# Reading the interface between a nanobody and a DUF2000 protein

The target was a bacterial DUF2000 domain-containing protein. Its binding site combined a helical surface, rich in charged and polar side chains, with a loop toward the C-terminus.

Target sequence: MAGKLVIVVDEGLERGVAANVIGLLGISVGRHVEGIVGPDVVDASGISHRGMSTIGLPVLAADDEALNRLYQEASDHPGITVLDVTDAAVSSRDYDAYTQRLQDPERGWRPLGLALTGPRRQVDRLTGRLGLLR

Starting nanobody: QVQLQESGGGLVQPGGSLRLSCAASGFTLRYYYMSWVRQAPGEGREWVSSIQGPGDKTWYADSVKGRFTIARDNVKNTLYLLMDSLKSDDTAVYYCAKRSSGRGEDGIWYWGQGTQVTVSS

Structure prediction before any mutation:
Amino acid sequence: MAGKLVIVVDEGLERGVAANVIGLLGISVGRHVEGIVGPDVVDASGISHRGMSTIGLPVLAADDEALNRLYQEASDHPGITVLDVTDAAVSSRDYDAYTQRLQDPERGWRPLGLALTGPRRQVDRLTGRLGLLR
Amino acid sequence: QVQLQESGGGLVQPGGSLRLSCAASGFTLRYYYMSWVRQAPGEGREWVSSIQGPGDKTWYADSVKGRFTIARDNVKNTLYLLMDSLKSDDTAVYYCAKRSSGRGEDGIWYWGQGTQVTVSS
Repeated sequence: MAGKLVIVVDEGLERGVAANVIGLLGISVGRHVEGIVGPDVVDASGISHRGMSTIGLPVLAADDEALNRLYQEASDHPGITVLDVTDAAVSSRDYDAYTQRLQDPERGWRPLGLALTGPRRQVDRLTGRLGLLR
Repeated sequence: QVQLQESGGGLVQPGGSLRLSCAASGFTLRYYYMSWVRQAPGEGREWVSSIQGPGDKTWYADSVKGRFTIARDNVKNTLYLLMDSLKSDDTAVYYCAKRSSGRGEDGIWYWGQGTQVTVSS
């Protein structure tokens, strides 16, 4: 597969919130990016280690406007798959609450983190000016 | 600095039409969740309509559905509310609002000064 995958998170998030956002995105990536989790590996001592990602998942940082711009531009691109975690997800105790919060037009929502996958050239164009999360 | 400036209100007869404008500066409007909210004298604020960035989806309160249209002009960085078939119950100050970021909150809305709409014969 000649595609690329990056994670982009809001640079202003507290460390624990950013970690939670990245974790949630990782679950979505694992489910929606076919073949990304490799096989279990038995080590030299005979201990089995459950499979992990077969590719790198660089985590980039963006300010508020860059993240919102990226969401809009990636969503408009037919060759790019966008997975998101929004403030609705982080503020909700369970999936029903998340669903109701996301569907409430009076409150709205914004992205806190994105996972972008698609053709390498297009993903690079969208994310190439962003730095790694420190 | 985020600034929102509403205009286009005025006095109009029942059945009339108005177009409200909200000039935005300090941010790129099409990337954000934007709303119109109104407040009649002696009442709380009432949500009217919203538009989201991705996919250009729009929502309307039941009280205005079919009569009002939210739109935006990305070149002018301006949000609009096109109001048709106005009724006396639409009399209010109309505000445009931008959602701001905020952890653990519903978000902080930035508001303009508002523009008065009065529907009277």

All structures and binding outcomes described here came from computation, and none was measured. Each candidate was made from, and compared with, the best design so far, called the reference. Edits always refer to the binder.

## CDR3 and CDR1 against the target's loop and helices

The first candidate combined S101W and D106E in CDR3. Binder S101 had rested against target R110, while binder D106 formed salt bridges with target R101 and R107. The pair was predicted to diminish binding. The model could not place this candidate reliably, so no contacts were available to explain the loss.

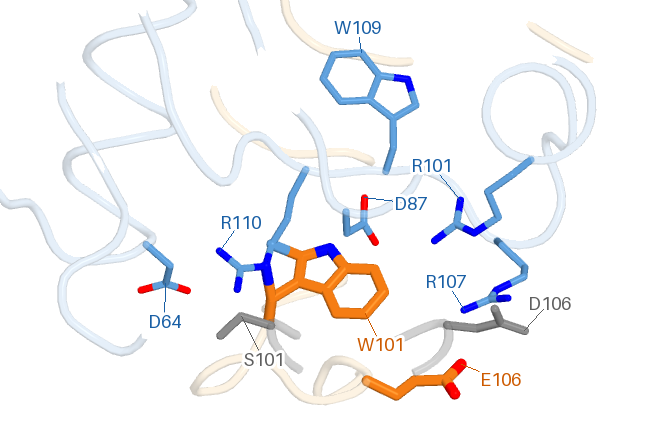
S101W and D106E near target D87, R101, R107 and R110, with old side chains in gray, new ones in orange and target residues in blue. Here and below, any dashes link polar atoms that lie close in one sampled model; only those that persist from model to model count as bonds in the text.

Next came Y31W and Y32S in CDR1, with S101P. Binder Y31 had lain against target N68, R69 and Q72 and hydrogen-bonded to E73. Binder Y32 bonded to target D64 and touched N68, and binder S101 met target R110. These edits were predicted to be damaging. No dependable pose emerged, though serine would plausibly fall short of the tyrosine's partners, and proline could have constrained CDR3.

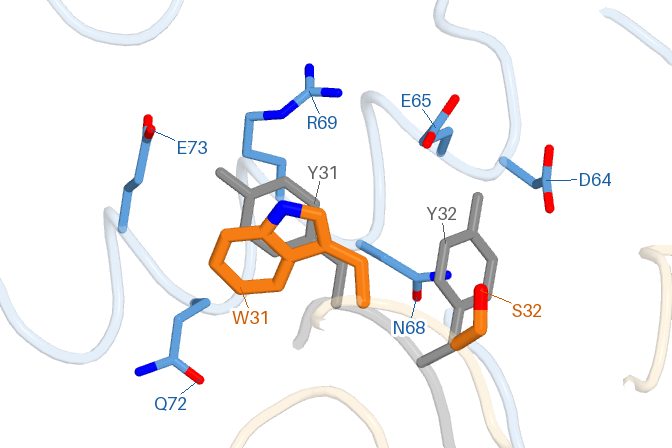
Y31W and Y32S beside target D64, N68, R69, Q72 and E73.

The third candidate paired E105Y with D106E. Binder E105 had no lasting contact, whereas binder D106 held its salt bridges to target R101 and R107. This combination was predicted to boost binding greatly, and it became the reference. The new tyrosine settled against target V17, V90, S91 and L112, and its backbone hydrogen-bonded to target R110. Binder E106 kept the salt bridges, although binder R99 lost its packing against target G108. Covering a largely nonpolar patch with an aromatic ring was the likeliest benefit, but E105Y was not tested alone.

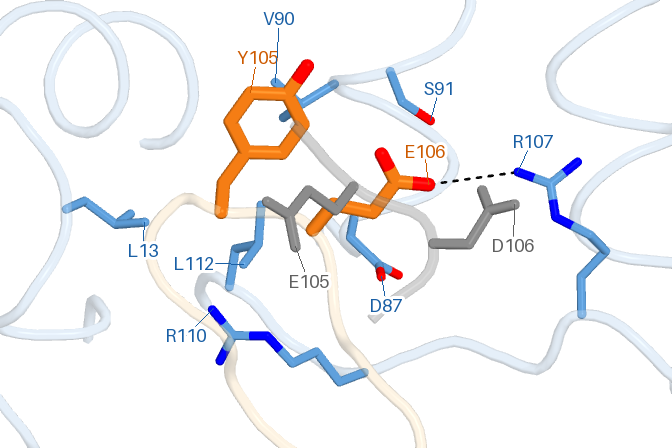
E105Y and D106E, with the old binder laid onto the new pose, near target V90, S91, R107, R110 and L112.

Y33G and R99I followed. Binder Y33 had hydrogen-bonded to the backbone of target P105 and lain along that loop. Binder R99 made a salt bridge with target D87 and bonded to the backbone of target R107, while sitting near the like charge of target R101. The edits were predicted to destabilize the complex. Glycine held no steady contact, and isoleucine only leaned on target G108. Contacts gained elsewhere apparently did not make up for the missing ring and polar bonds.

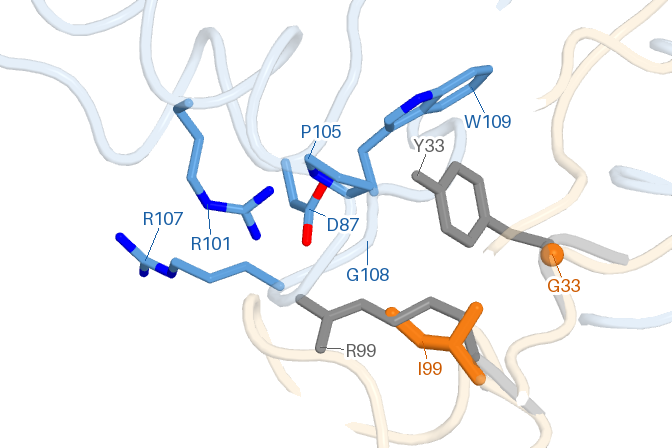
R99I and Y33G among target D87, R101, P105, R107 and G108.

Another candidate carried R30E and W109F. Both old residues were peripheral: binder R30 grazed target Q72 and E73, and binder W109 brushed target E106, R107 and G108. The prediction was that binding would diminish sharply. There was no trustworthy pose, and such light contacts did not explain so large an effect. Glutamate might have been repelled by the acidic target helix, or the tryptophan might have supported CDR3's shape.

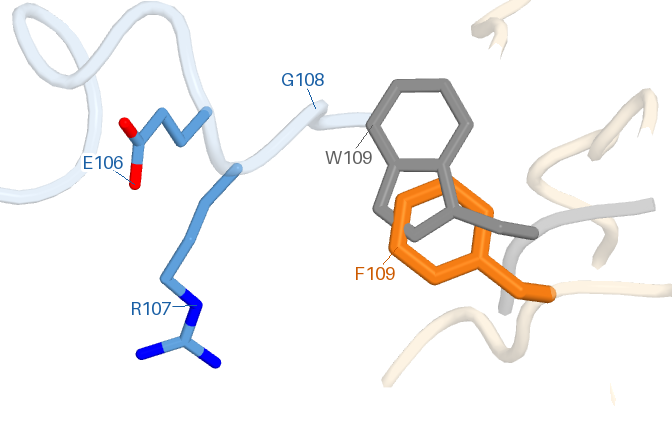
W109F next to target E106, R107 and G108.

## The base and middle of CDR3, with CDR2

R99K and S100G altered adjacent residues. Binder R99 had engaged target D87 and the R107 backbone, while binder S100 only skimmed target D64 and R110. Together they were predicted to be advantageous, and both were carried forward. Lysine kept the backbone bond and lay against target W109, but lacked the salt bridge and remained near positively charged target R101. Glycine just grazed target R110. The contacts offered no clear explanation, although a more flexible loop base may have helped CDR3 settle.

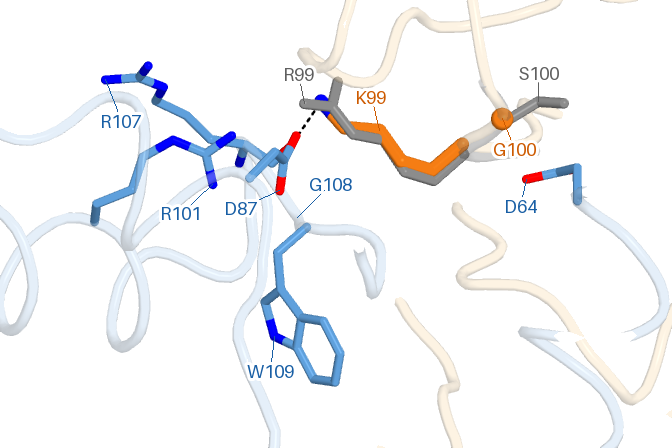
R99K and S100G with target D64, D87, R101, R107 and W109.

The next pair was Q52I in CDR2 and G107Y in CDR3. Binder Q52 had rested on target W109, and the backbone of binder G107 hydrogen-bonded to target D87. This candidate was predicted to be severely damaging. Isoleucine still met target W109, but the tyrosine lost the backbone bond and made only glancing contacts, even as binder K99 gained a salt bridge to target D87. Glycine may have allowed a close backbone approach that a bulky residue could not.

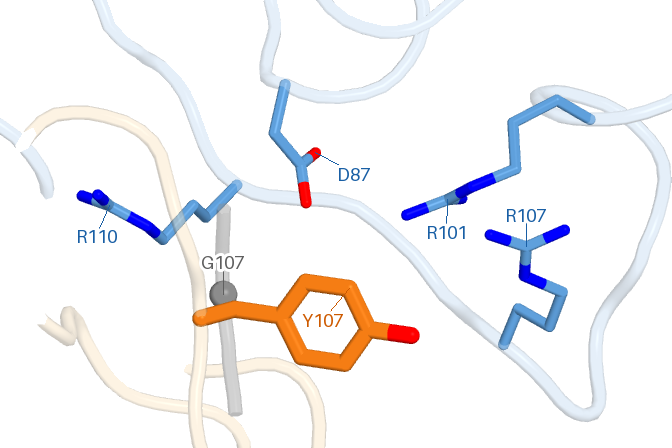
G107Y beside target D87, R101, R107 and R110.

G55S, K99Y and Y105F were then tried together. Binder G55 had no regular partner, binder K99 contacted target W109 and the R107 backbone, and binder Y105 covered the nonpolar patch. The set was predicted to stabilize the complex and became the new reference.

Binder Y99 hydrogen-bonded to target D87 and R101 and fitted against target D87, G108, W109 and R110. Binder F105 retained the patch and the backbone bond while also touching target D87, and binder S55 stayed uninvolved. A neutral tyrosine plausibly suited position 99 because its hydroxyl could serve both an acid and an arginine without charge repulsion, though the edits' separate shares were unresolved.

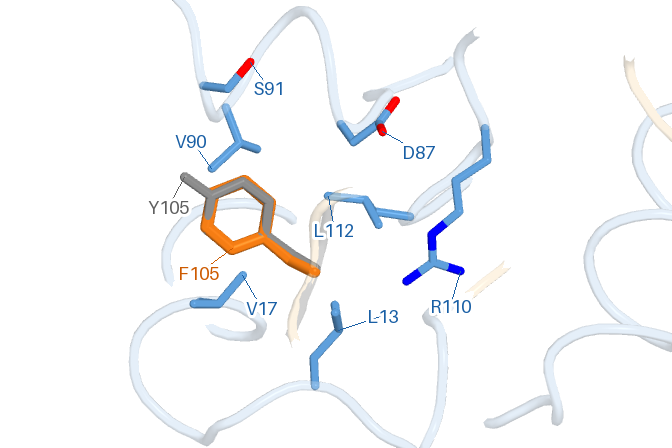
Y105F against target V17, D87, V90, S91 and L112.

The ninth candidate combined S101R with F105Y. Binder S101 had sat against target D64 and R110, and binder F105 occupied the nonpolar patch. The edits were predicted to be tolerated, with no clear gain, so the reference stayed. Arginine reached a salt bridge with target D10 but also approached the positive charge of target R110, effects that may have cancelled. Tyrosine made the same contacts as phenylalanine.

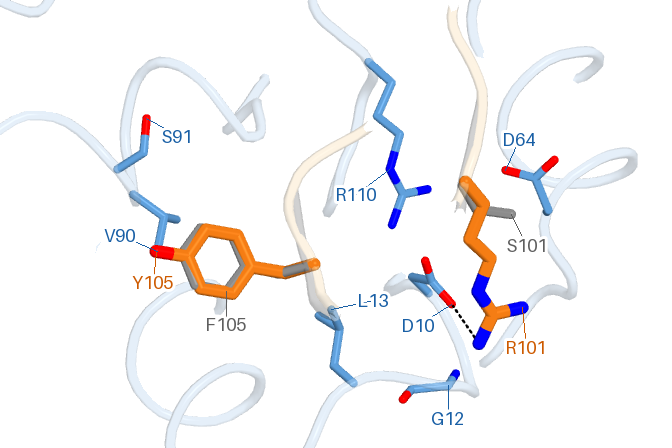
F105Y and S101R near target D10, D64, V90, S91 and R110.

S101R was also paired with Q52N, changing the serine beside target D64 and R110 and the glutamine on target W109. Predicted binding was essentially unchanged, and neither edit was kept. The arginine again found both target D10 and the like charge of R110, while the shorter asparagine scarcely reached target W109. Close packing at binder position 52 therefore seemed dispensable in this setting.

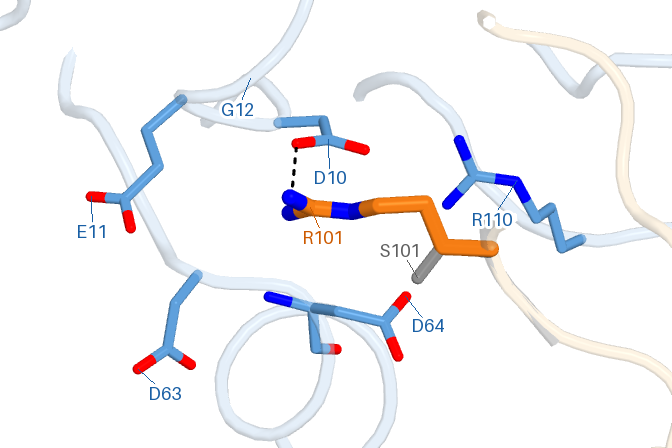
S101R among target D10, D63, D64 and R110.

## Aromatic positions in CDR1 and CDR3

F27N and Y99N each replaced a ring with a small amide. Binder F27 had only brushed target E65, whereas binder Y99 bonded to target D87 and R101 and lay along the target loop. The pair was predicted to destabilize the complex greatly, and no reliable arrangement was found. Asparagine was probably too short to stand in for Y99, but losing F27 could also have disturbed the fold of CDR1.

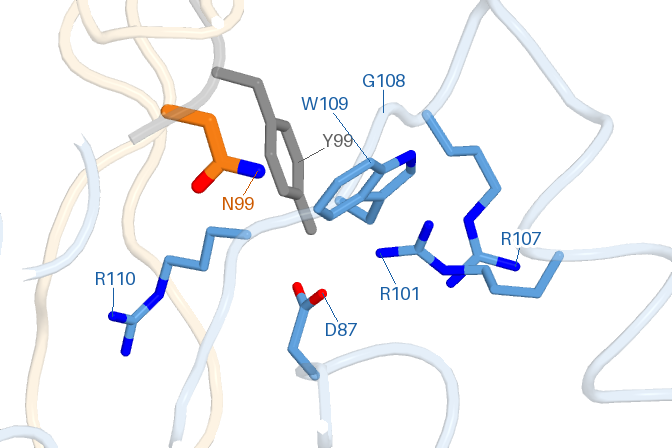
Y99N with target D87, R101, G108, W109 and R110.

Q52N, S101R and F105Y were then combined. In the reference, these positions touched target W109, target D64 and R110, and the nonpolar patch, respectively. The combination was predicted to be tolerated without improving on the reference, which was retained. The edited residues behaved as before; elsewhere, binder E106 gained a salt bridge to target R101, and CDR2 lost contacts with target Y71 and Q72. Since the Q52N and S101R pair had fared similarly, a hydroxyl at binder position 105 appeared to matter little.

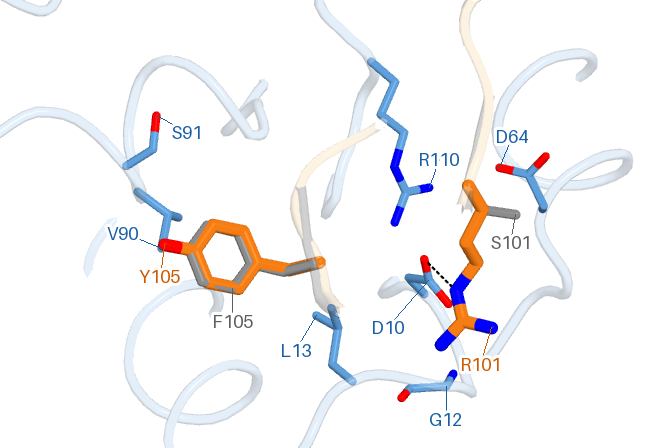
F105Y and S101R alongside target D10, L13, D64, V90 and R110.

The following candidate carried Y31T, F105W and W109V. Binder Y31 had lain across target N68, R69 and Q72, binder F105 covered the patch, and binder W109 now touched target G108. Binding was predicted to diminish steeply. Threonine kept the helix contacts and tryptophan kept the patch, though not target D87, while valine had no stable partner. Binder Y32, Y33 and G53 also lost contacts, with some bonds gained elsewhere. An oversized ring at 105 or lost support at 109 might have shifted the interface, but the cause was not isolated.

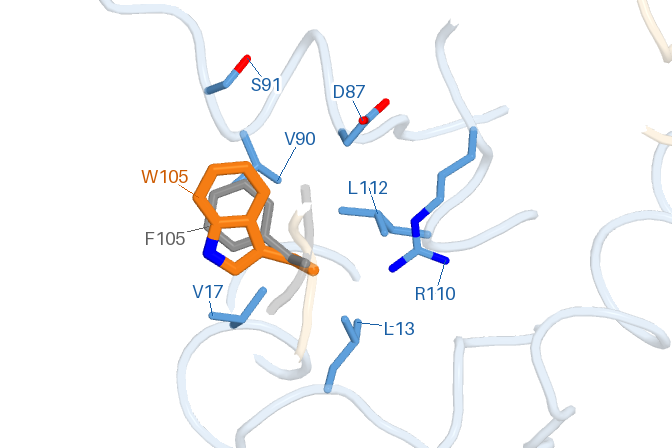
F105W against target V17, D87, V90, S91 and L112.

F105Y was next joined by G107Y, changing the ring on the patch and the glycine whose backbone bonded to target D87. The result was predicted to be highly damaging, and the binder's position was uncertain. Because tyrosine at 105 had been tolerated elsewhere, G107Y was the probable cause, consistent with its earlier appearance alongside Q52I.

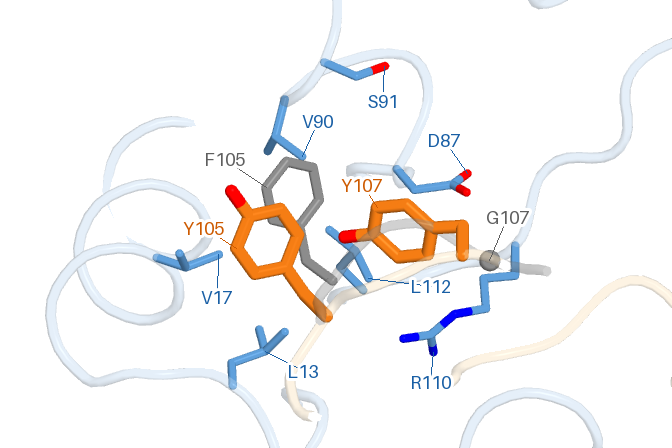
F105Y and G107Y near target V17, D87, V90, S91 and R110.

## CDR1 and its neighbours along the helical face

Y32K and P54H changed residues facing the target helix. Binder Y32 had hydrogen-bonded to target D64 and E65 and rested against E65 and N68, while binder P54 sat on target Y71. A large destabilization of the complex was predicted, with no credible pose to inspect. Lysine might have seemed a match for the acids, but it could have sacrificed the ring's packing, and histidine could have disrupted the compact proline contact.

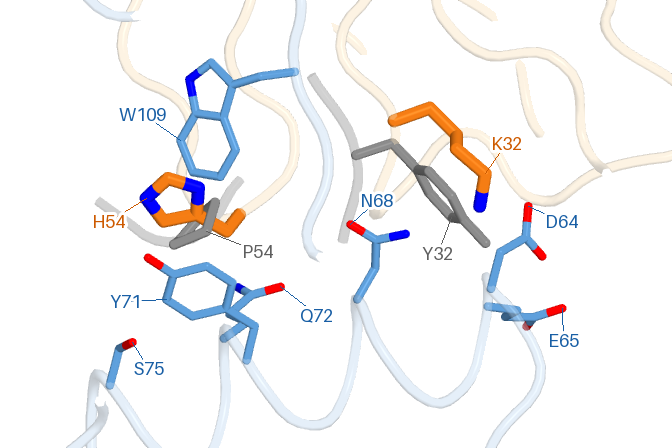
Y32K and P54H beside target D64, E65, N68 and Y71.

Y31N came with G107F. The old tyrosine had covered target N68, R69 and Q72, and the glycine supplied its backbone bond to target D87. These edits were predicted to diminish binding drastically. The model did not settle on a pose, but every candidate with a ring at binder position 107 had fared badly, suggesting a need for glycine's small size or flexibility. Y31N may have contributed too.

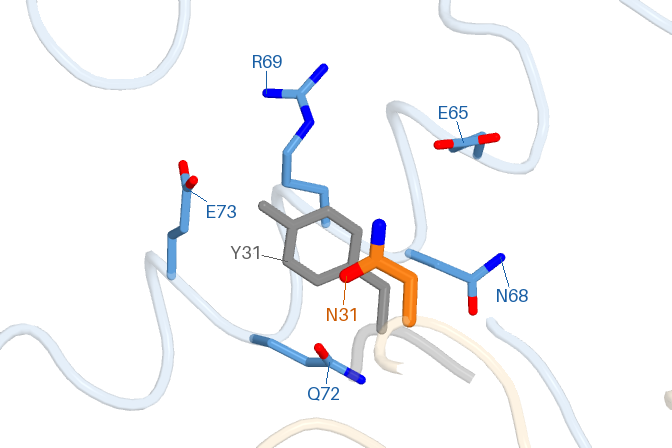
Y31N facing target E65, N68, R69 and Q72.

In another candidate, Y31L was paired with W59Y. Binder Y31 had the same helix partners, and binder W59 lay against target P105. Both were predicted to be tolerated, leaving binding about level, and the reference was unchanged. Leucine kept the helix contacts and added target E65, while tyrosine still covered target P105. Binder T28 and R30 gained hydrogen bonds, although R30 also neared the like charge of target R69. Packing seemed to matter more here than the exact side chain.

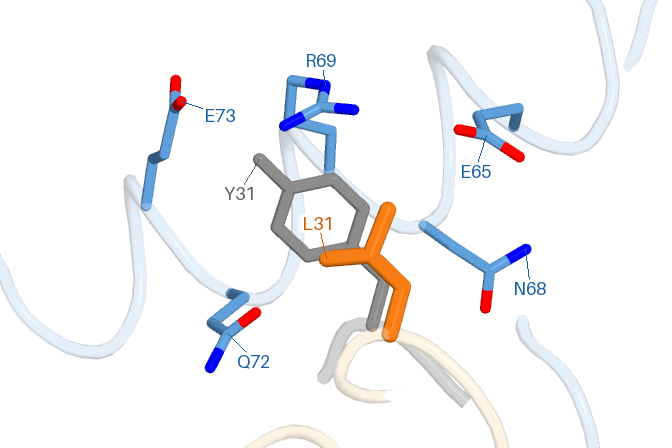
Y31L alongside target E65, N68, R69 and Q72.

R30H, Y33T and E106R were tested as a set. Binder R30 had formed a salt bridge with target D76. Binder Y33 bonded to the backbone of target P105 and touched target G108 and W109, and binder E106 rested on target S91. The set was predicted to be damaging. Histidine traded the salt bridge for a hydrogen bond and packing with target Q72, threonine hardly reached target W109, and arginine only skimmed target D87, S91 and R110. A looser hold on the loop, or added positive charge near the target's arginines, could have accounted for the decline.

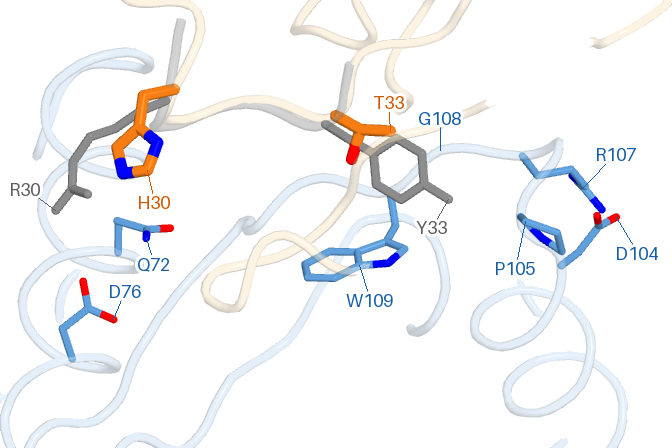
Y33T and R30H with target Q72, D76, P105, G108 and W109.

## The interface as a whole

The best design overall was the eighth candidate. It differed from the start by G55S, R99Y, S100G, E105F and D106E, which together were predicted to boost binding greatly, and its interface was modelled with confidence.

Final nanobody: QVQLQESGGGLVQPGGSLRLSCAASGFTLRYYYMSWVRQAPGEGREWVSSIQGPSDKTWYADSVKGRFTIARDNVKNTLYLLMDSLKSDDTAVYYCAKYGSGRGFEGIWYWGQGTQVTVSS

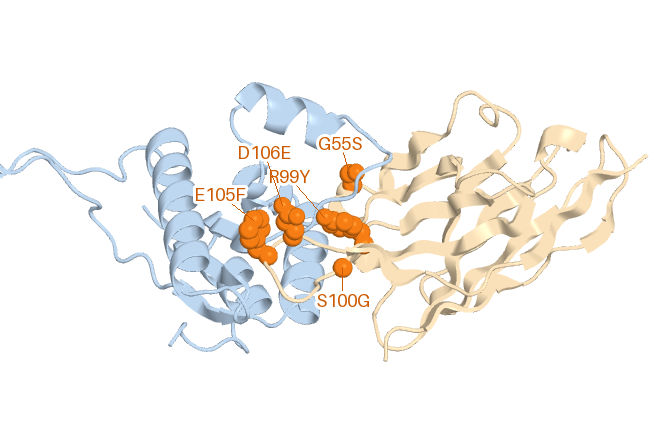
The whole final complex, with the target in pale blue, the binder in pale orange and side chains that differ from the start as orange spheres.

The predictions favored a CDR3 with phenylalanine or tyrosine at position 105, covering target V17, V90, S91 and L112. They also favored designs with tyrosine at binder position 99, linking target D87 and R101, and glycine at binder position 107, bringing the backbone up to target D87. Outside CDR3, the better designs kept binder Y32 against target D64 and E65, binder Y33 on the target loop, binder P54 on target Y71, and binder R30 near the acidic helix. Tyrosine or leucine served at binder position 31, and tryptophan or tyrosine at 59.

The clearest thing to avoid, according to the predictions, was a bulky ring at binder position 107. Designs that shrank binder Y32, Y33 or Y99, replaced binder W109, or reversed the charge at binder position 30 or 106 were also disfavored, although each of those edits came with others that may have shared the blame.